Mutating a minibinder against a bacterial ParE-like toxin domain

The starting design was a helical minibinder of 85 residues, modelled against a bacterial ParE-like toxin domain-containing protein.

Target sequence: MHYTTRRFWKCYDDLPPQVQETADQCYELLKADPSHPSLHFKKIGKKYWSVRAGLDYRALGVEVESGISWFWIGTHAEYDKLIGKL

Starting binder: MSIRKEFEGGERLDKEVEAIFVSELKELMSLYRYLRRRGEYKKAKKVLETLQIVFILFALAGENEELKESFQKQIDKLKEEFKSQ

In silico complex, binder last:
């Protein structure tokens, strides 16, 4: 089960429209085939998850009781600067 | 472009997510202090590194500036104490 926070949508709203469309397509793929290699859907530590939204973007989520709540989306460069190559 | 409709009720999840982060930050700080008291400095360093990563994710996840400042101060104190060993 996937959820989003209000913070996620604030991040999403700052994206160019083309990137928003890519993020939408990423979510549909995540629902249909979470193992798809283009997603790089992976766990960071025990509770955190990341997914690729196209080549240049990443989304971050955290495990909640009934699934994953996505709280951030931003550029790959921003992700690398903050978190590194985990 | 209609995926937002599928994600109704996000405000409740903002608070749940904040609580999850706060709980993990507190657990990691307690674990760090426990390991340091036992002289397990290599393990304590790894926990401190994890604490810093979780704090970055917490800062991305919300806009509670007062809480961010509080945890930043606590983490900075732990980093300084570790450095002075």
């Amino acid at each position: 089960m996937h959820y989003t926070t209000r913070r996620f949508w604030k991040c999403y709203d700052d994206l160019p429209p083309q990137v928003q469309e890519t993020a939408d397509q990423c979510y549909e793929l995540l629902k249909a085939d979470p193992s798809h290699p283009s997603l790089h859907f992976k766990k960071i530590g025990k509770k955190y998850w990341s997914v690729r939204a196209g080549l240049d973007y990443r989304a971050l989520g955290v495990e909640v009781e009934s699934g994953i709540s996505w709280f951030w989306i931003g550029t790959h460069a921003e992700y690398d600067k903050l978190i590194g190559k985990l | 472009m209609s995926i937002r409709k599928e994600f109704e009720g996000g405000e409740r999840l903002d608070k749940e997510v904040e609580a999850i982060f706060v709980s993990e930050l507190k657990e990691l700080m307690s674990l760090y202090r426990y390991l340091r008291r036992r002289g397990e400095y290599k393990k304590a360093k790894k926990v401190l590194e994890t604490l810093q990563i979780v704090f970055i994710l917490f800062a991305l996840a919300g806009e509670n500036e007062e809480l961010k400042e509080s945890f930043q101060k606590q983490i900075d104190k732990l980093k300084e104490e570790f450095k002075s060993q």

The binder's first helix lay against target W9 and Y27, with salt bridges to D13 and K31. Its second crossed the target's strands near Y3, V62 and Y48, and its third met target F71, W72, L82 and I83. Every structure and outcome here was computed, and none was measured in a laboratory. Each round mutated the parent, meaning the best design up to that point.

Round 1, F21W+V54Y, gave a large predicted loss. Binder F21 had rested against target Y48 and F71, and V54 against Y48. With both enlarged, the complex could not be modelled reliably, perhaps because this aromatic patch lacked room for them.

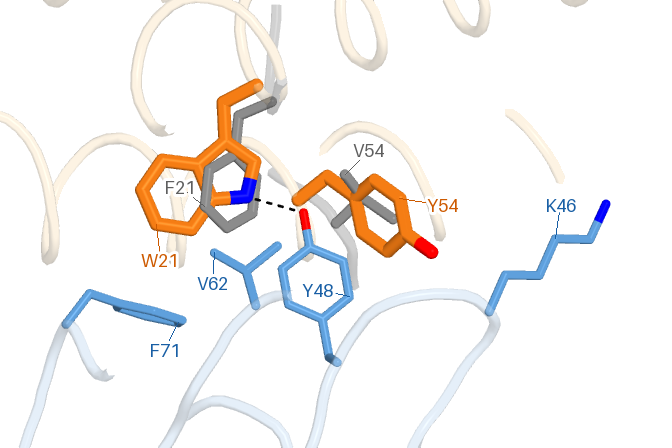
F21W+V54Y near target Y48, V62 and F71, with old side chains gray, new ones orange and target residues blue. The close-ups each come from a single predicted structure, whose polar contacts are dashed; the text goes by what most predictions agree on, which may be fewer bonds.

Round 2, M1H+R4M+A61W, was computed to be unfavorable. Binder H1 reached target W9 and Y12, and W61 kept alanine's contact with target F71, but M4 exchanged the salt bridge to target D13 for contacts with D24 and Y27. The binder shifted, and its F7 left target H2, T4 and W9, which may have outweighed the additions.

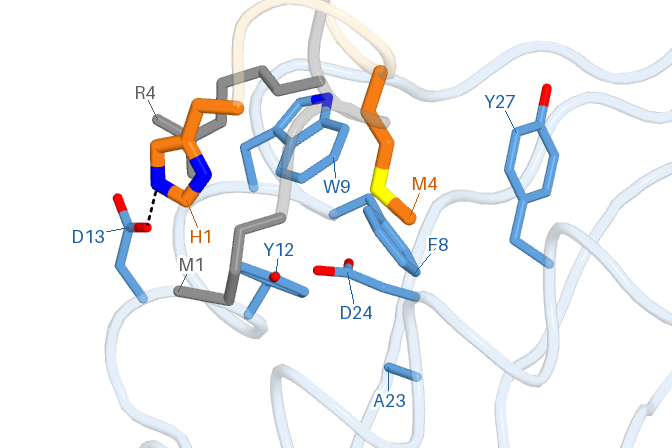
R4M and M1H near target W9, Y12, D13, D24 and Y27.

In round 3, E16R+L60I left predicted binding about the same. Binder R16 traded contact with target V64 for a salt bridge to E65, while I60 kept leucine's partners and added target F71. An attractive new charge pair was not enough to displace the parent.

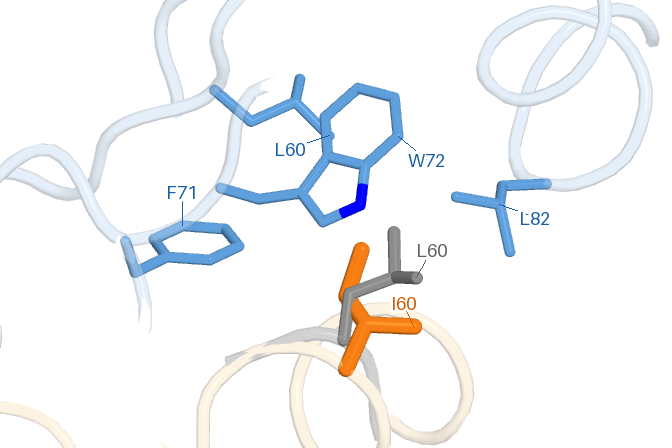
L60I beside target F71, W72 and L82.

Round 4, I3W+L13I, was predicted to improve binding and became the parent. In the first helix, tryptophan kept isoleucine's contacts with target W9, D24 and Y27, reached F8 and hydrogen-bonded to D24. Binder I13 stayed on target Y3, while F7 and G9 gained backbone hydrogen bonds with target T4. A broad ring with a hydrogen-bond donor plausibly suited this partly aromatic, partly acidic site, although it was not tested alone.

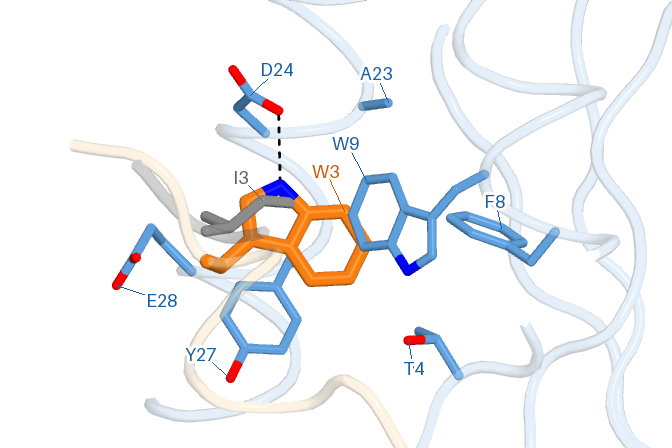
I3W among target F8, W9, D24 and Y27.

Round 5, E24N+L60V, made little predicted difference, so the parent stayed. Binder N24 gave up the salt bridge to target K47 but still hydrogen-bonded to Y48, and V60 still met target W72 and L82. Binder position 60 seemed to accept several branched hydrophobic side chains.

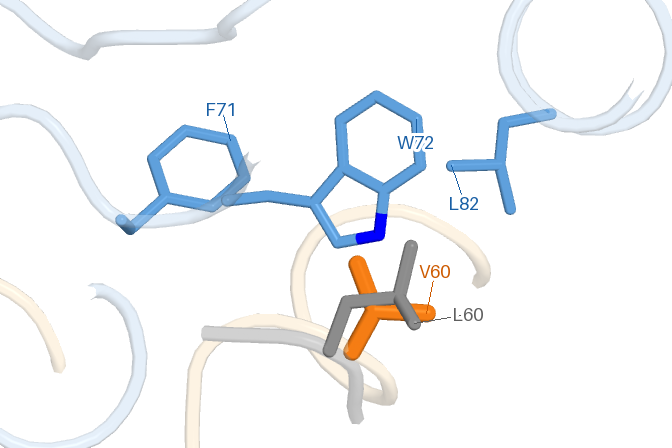
L60V beside target F71, W72 and L82.

With R4Y+F21L+L57D in round 6, the modelled interaction got much weaker, and no dependable binding arrangement emerged. The mutations removed the charge that paired with target D13, took a ring away from target Y48 and F71, and put a carboxylate where leucine had met target Y48 and I83. Burying that charge would probably be costly, but any of the mutations could have contributed.

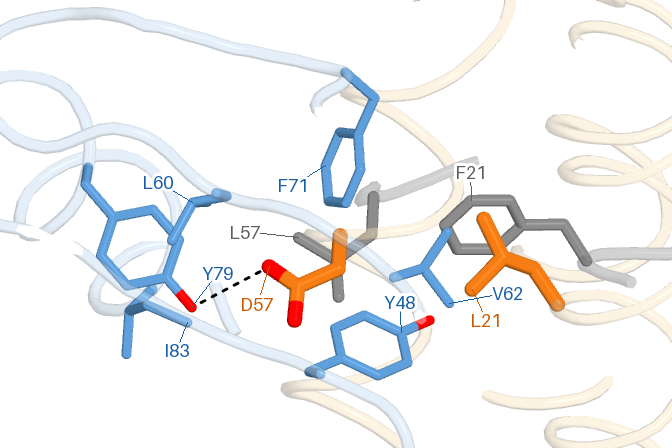
L57D and F21L near target Y48, F71 and I83.

Round 7, E11W+I13Y, was predicted to bind worse. Binder W11 lay against target R6 and W9, where glutamate had only grazed R6, and Y13 extended beyond target Y3 to V64 and S66. However, the hydrogen bond from binder W3 to target D24 disappeared, as did the backbone pairing with target T4. The larger rings may have unseated the first helix.

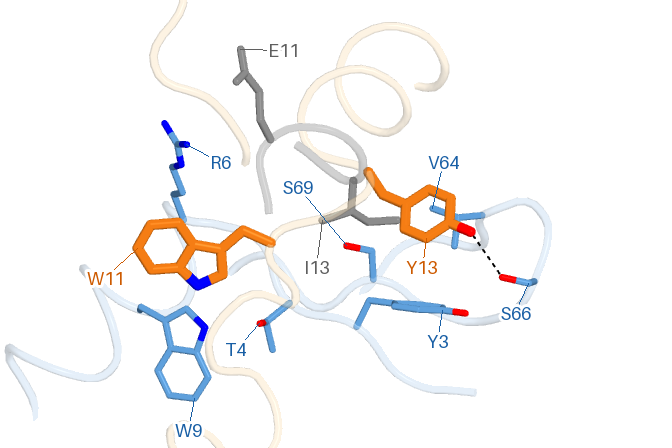
I13Y and E11W near target Y3, R6, W9, V64 and S66.

Round 8, E16W+I20L, produced a predicted loss. Both second-helix positions stayed on target V64, but W16 lost glutamate's hydrogen bond to the backbone of target E65, and binder F7 left target Y3. This loop may have offered little reward for hydrophobic bulk.

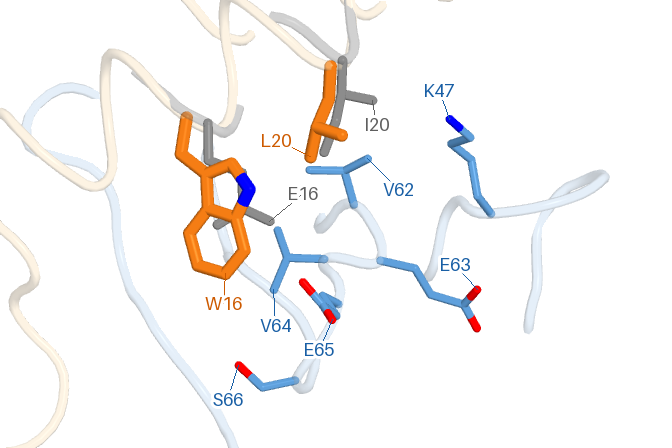
E16W+I20L near target V64, E65 and S66.

Round 9, I53V+I56T+A59G, was computed to be favorable and was carried forward. These smaller third-helix residues touched the target only lightly: V53 kept target L86 but lost K85, T56 drew back from target L82, and G59 brushed target R7. Binder M1 also reached target D24, but the contacts did not clearly explain the gain.

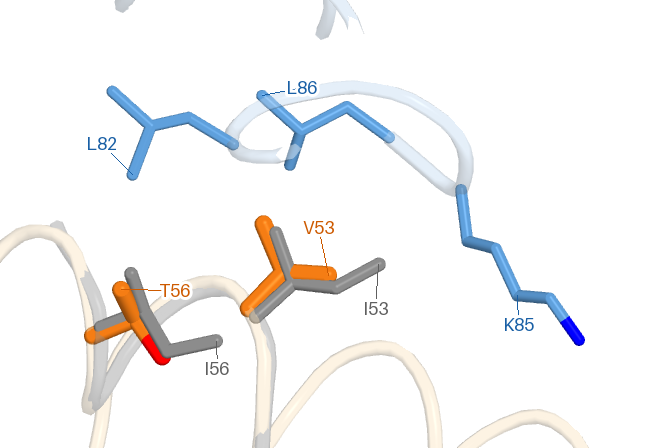
I53V and I56T near target L82, K85 and L86.

In round 10, E8L+A61E was predicted to impair binding. Binder L8 moved from the edge of target T4 and W9 onto Y3, while E61 only skimmed target F71, which alanine had rested against. Binder F7 lost its backbone hydrogen bonds to target T4. That loss, or placing a charge beside the aromatic ring, could have been responsible.

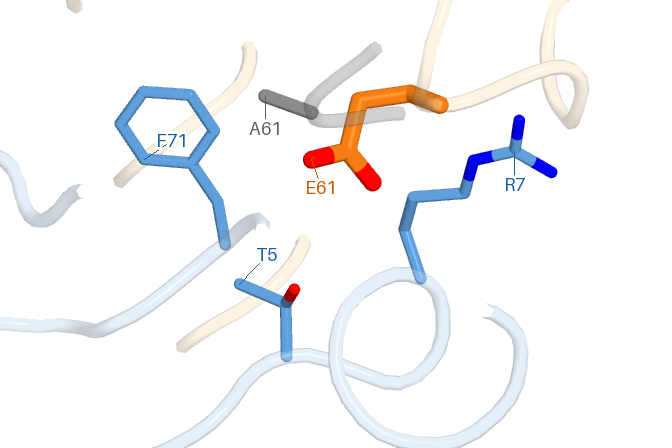
A61E near target T5, R7 and F71.

Round 11, F7S+I20A, brought a predicted gain and supplied the next parent. Serine gave up the ring's contacts with target H2 and Y27 but stayed on Y3 and hydrogen-bonded to T4, preserving the backbone pairing at that position. Binder A20 left target V64 and made a backbone hydrogen bond to K47, while binder V17 reached target V64 and F21 reached V62. Smaller side chains may have let the helices settle more closely.

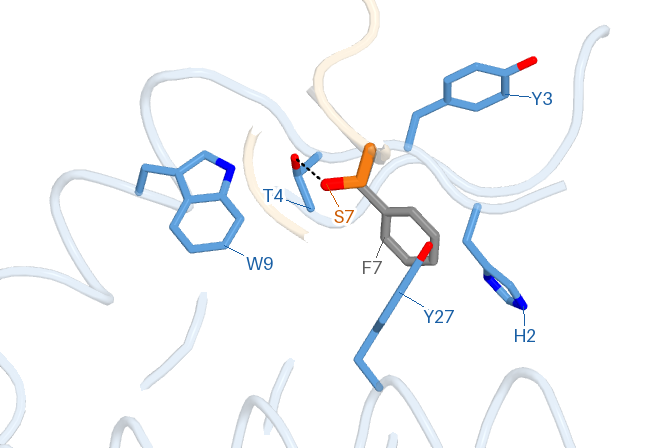
F7S near target H2, Y3, T4 and Y27.

Round 12, E8K+A20L+L57Y, was predicted to bind far worse. Binder K8 paired its backbone with target H2 and T4, L20 swapped the hydrogen bond to target K47 for contact with V64, and Y57 reached past target Y48 and F71 to L60 and I83. Meanwhile, binder W3 lost target D24. The extra bulk may have made new contacts at the expense of the overall fit.

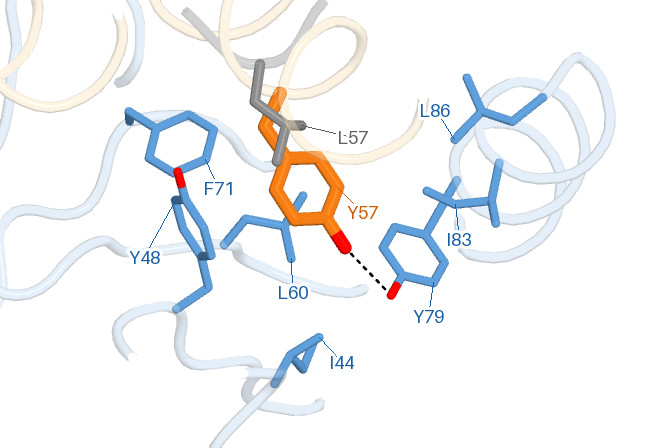
L57Y among target Y48, L60, F71 and I83.

Round 13, L57N+A61H, was computed to be strongly unfavorable. Binder N57 left target Y48 and F71 for R7 and L82, and H61 lost F71 without finding a stable partner. Both hydrophobic contacts from these positions to target F71 were gone, suggesting that polar replacements suited this surface poorly.

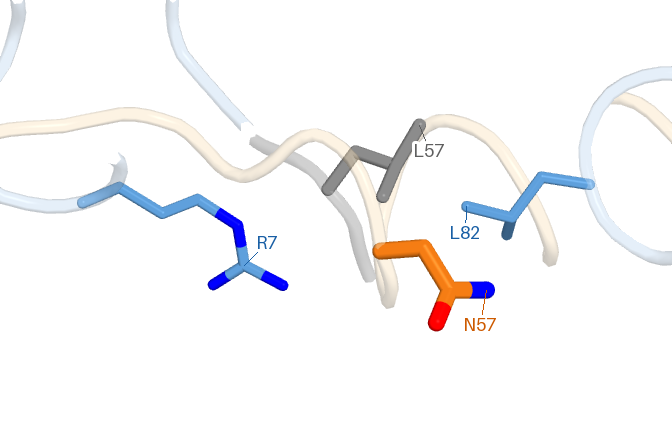
L57N near target R7 and L82, with the old binder laid onto the new pose.

In round 14, V17W+A61W led to a large predicted loss. Binder W17 kept target V62 and traded V64 for T5 and F71, while W61 spread from target F71 to R7, C11 and W72. Binder L60 lost target L82, and G59 lost its hydrogen bond to target R7. Both tryptophans converged on target F71 and may have crowded it.

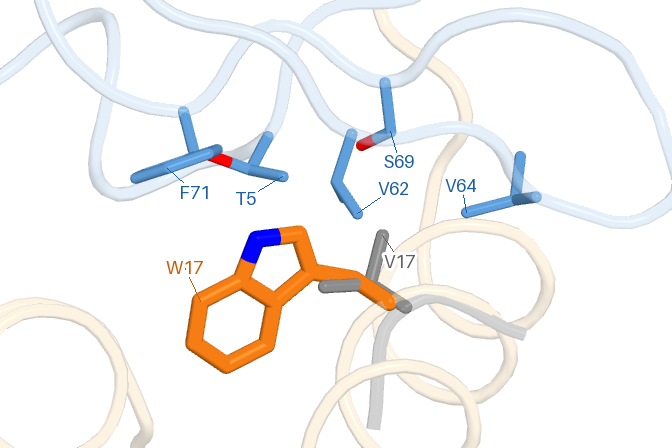
V17W near target T5, V62, V64 and F71.

Round 15, M1Q+E16Q, was predicted to bind better and replaced the parent. Binder Q1 settled against target Y12, which methionine had only brushed. Q16 lost its hydrogen bonds to target S66 but kept V64 and the hydrogen bond to the E65 backbone, without placing a negative charge beside E65. Relieving that repulsion may have helped, although the earlier round containing arginine here had shown no gain. Binder G9 also regained its pairing with target T4.

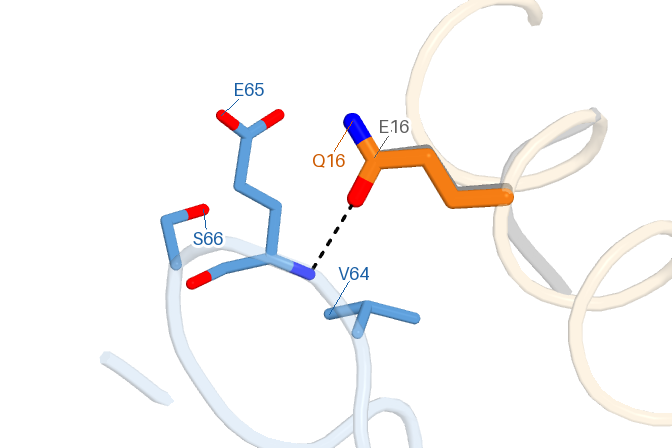
E16Q beside target V64, E65 and S66.

In round 16, Q1V+F21V made the modelled interaction weaker. Binder V1 added target W9 to its contact with Y12, but V21 kept only target Y48, losing V62 and F71, and binder E24 also lost target Y48. Valine was probably too short to span the patch that phenylalanine had covered.

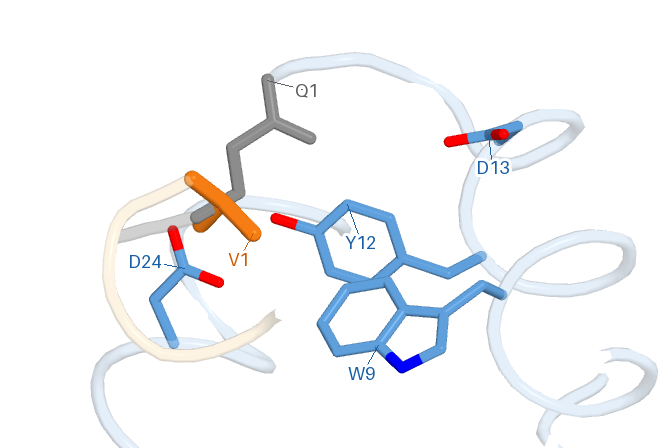
Q1V near target W9, Y12, D13 and D24.

The best design was therefore the one from round 15, carrying M1Q+I3W+F7S+L13I+E16Q+I20A+I53V+I56T+A59G. It was predicted to bind far better than the start, and its interface was modelled with confidence.

Final binder: QSWRKESEGGERIDKQVEAAFVSELKELMSLYRYLRRRGEYKKAKKVLETLQVVFTLFGLAGENEELKESFQKQIDKLKEEFKSQ

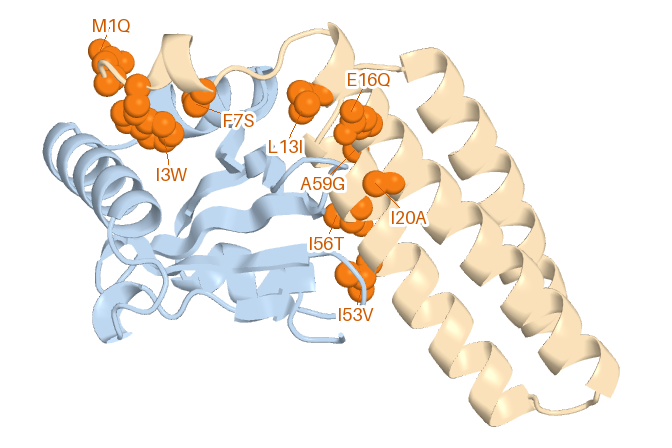
The final complex, with the target pale blue, the binder pale orange and side chains that differ from the start as orange spheres.

Because mutations came in groups, the preferences at single positions remain inferences. The predictions favored a hydrophobic center of binder F21, L57 and A61 against target Y48 and F71, with V17 on target V62. Every round that altered one of these binder residues lost ground, whether the replacement was larger, smaller or polar. Binder position 60, beside target W72 and L82, tolerated leucine, isoleucine or valine.

Around that center, the predictions favored tryptophan at binder position 3, among target F8, W9, D24 and Y27, with R4 retained opposite target D13 and serine at 7 hydrogen-bonding to target T4. They also favored isoleucine at 13, neutral polar glutamine at 1 and 16, and small residues at 20, 53, 56 and 59. The changes to avoid were charge or added bulk in the center, and large side chains that gained contacts while the hydrogen bonds to target T4 and D24 were lost.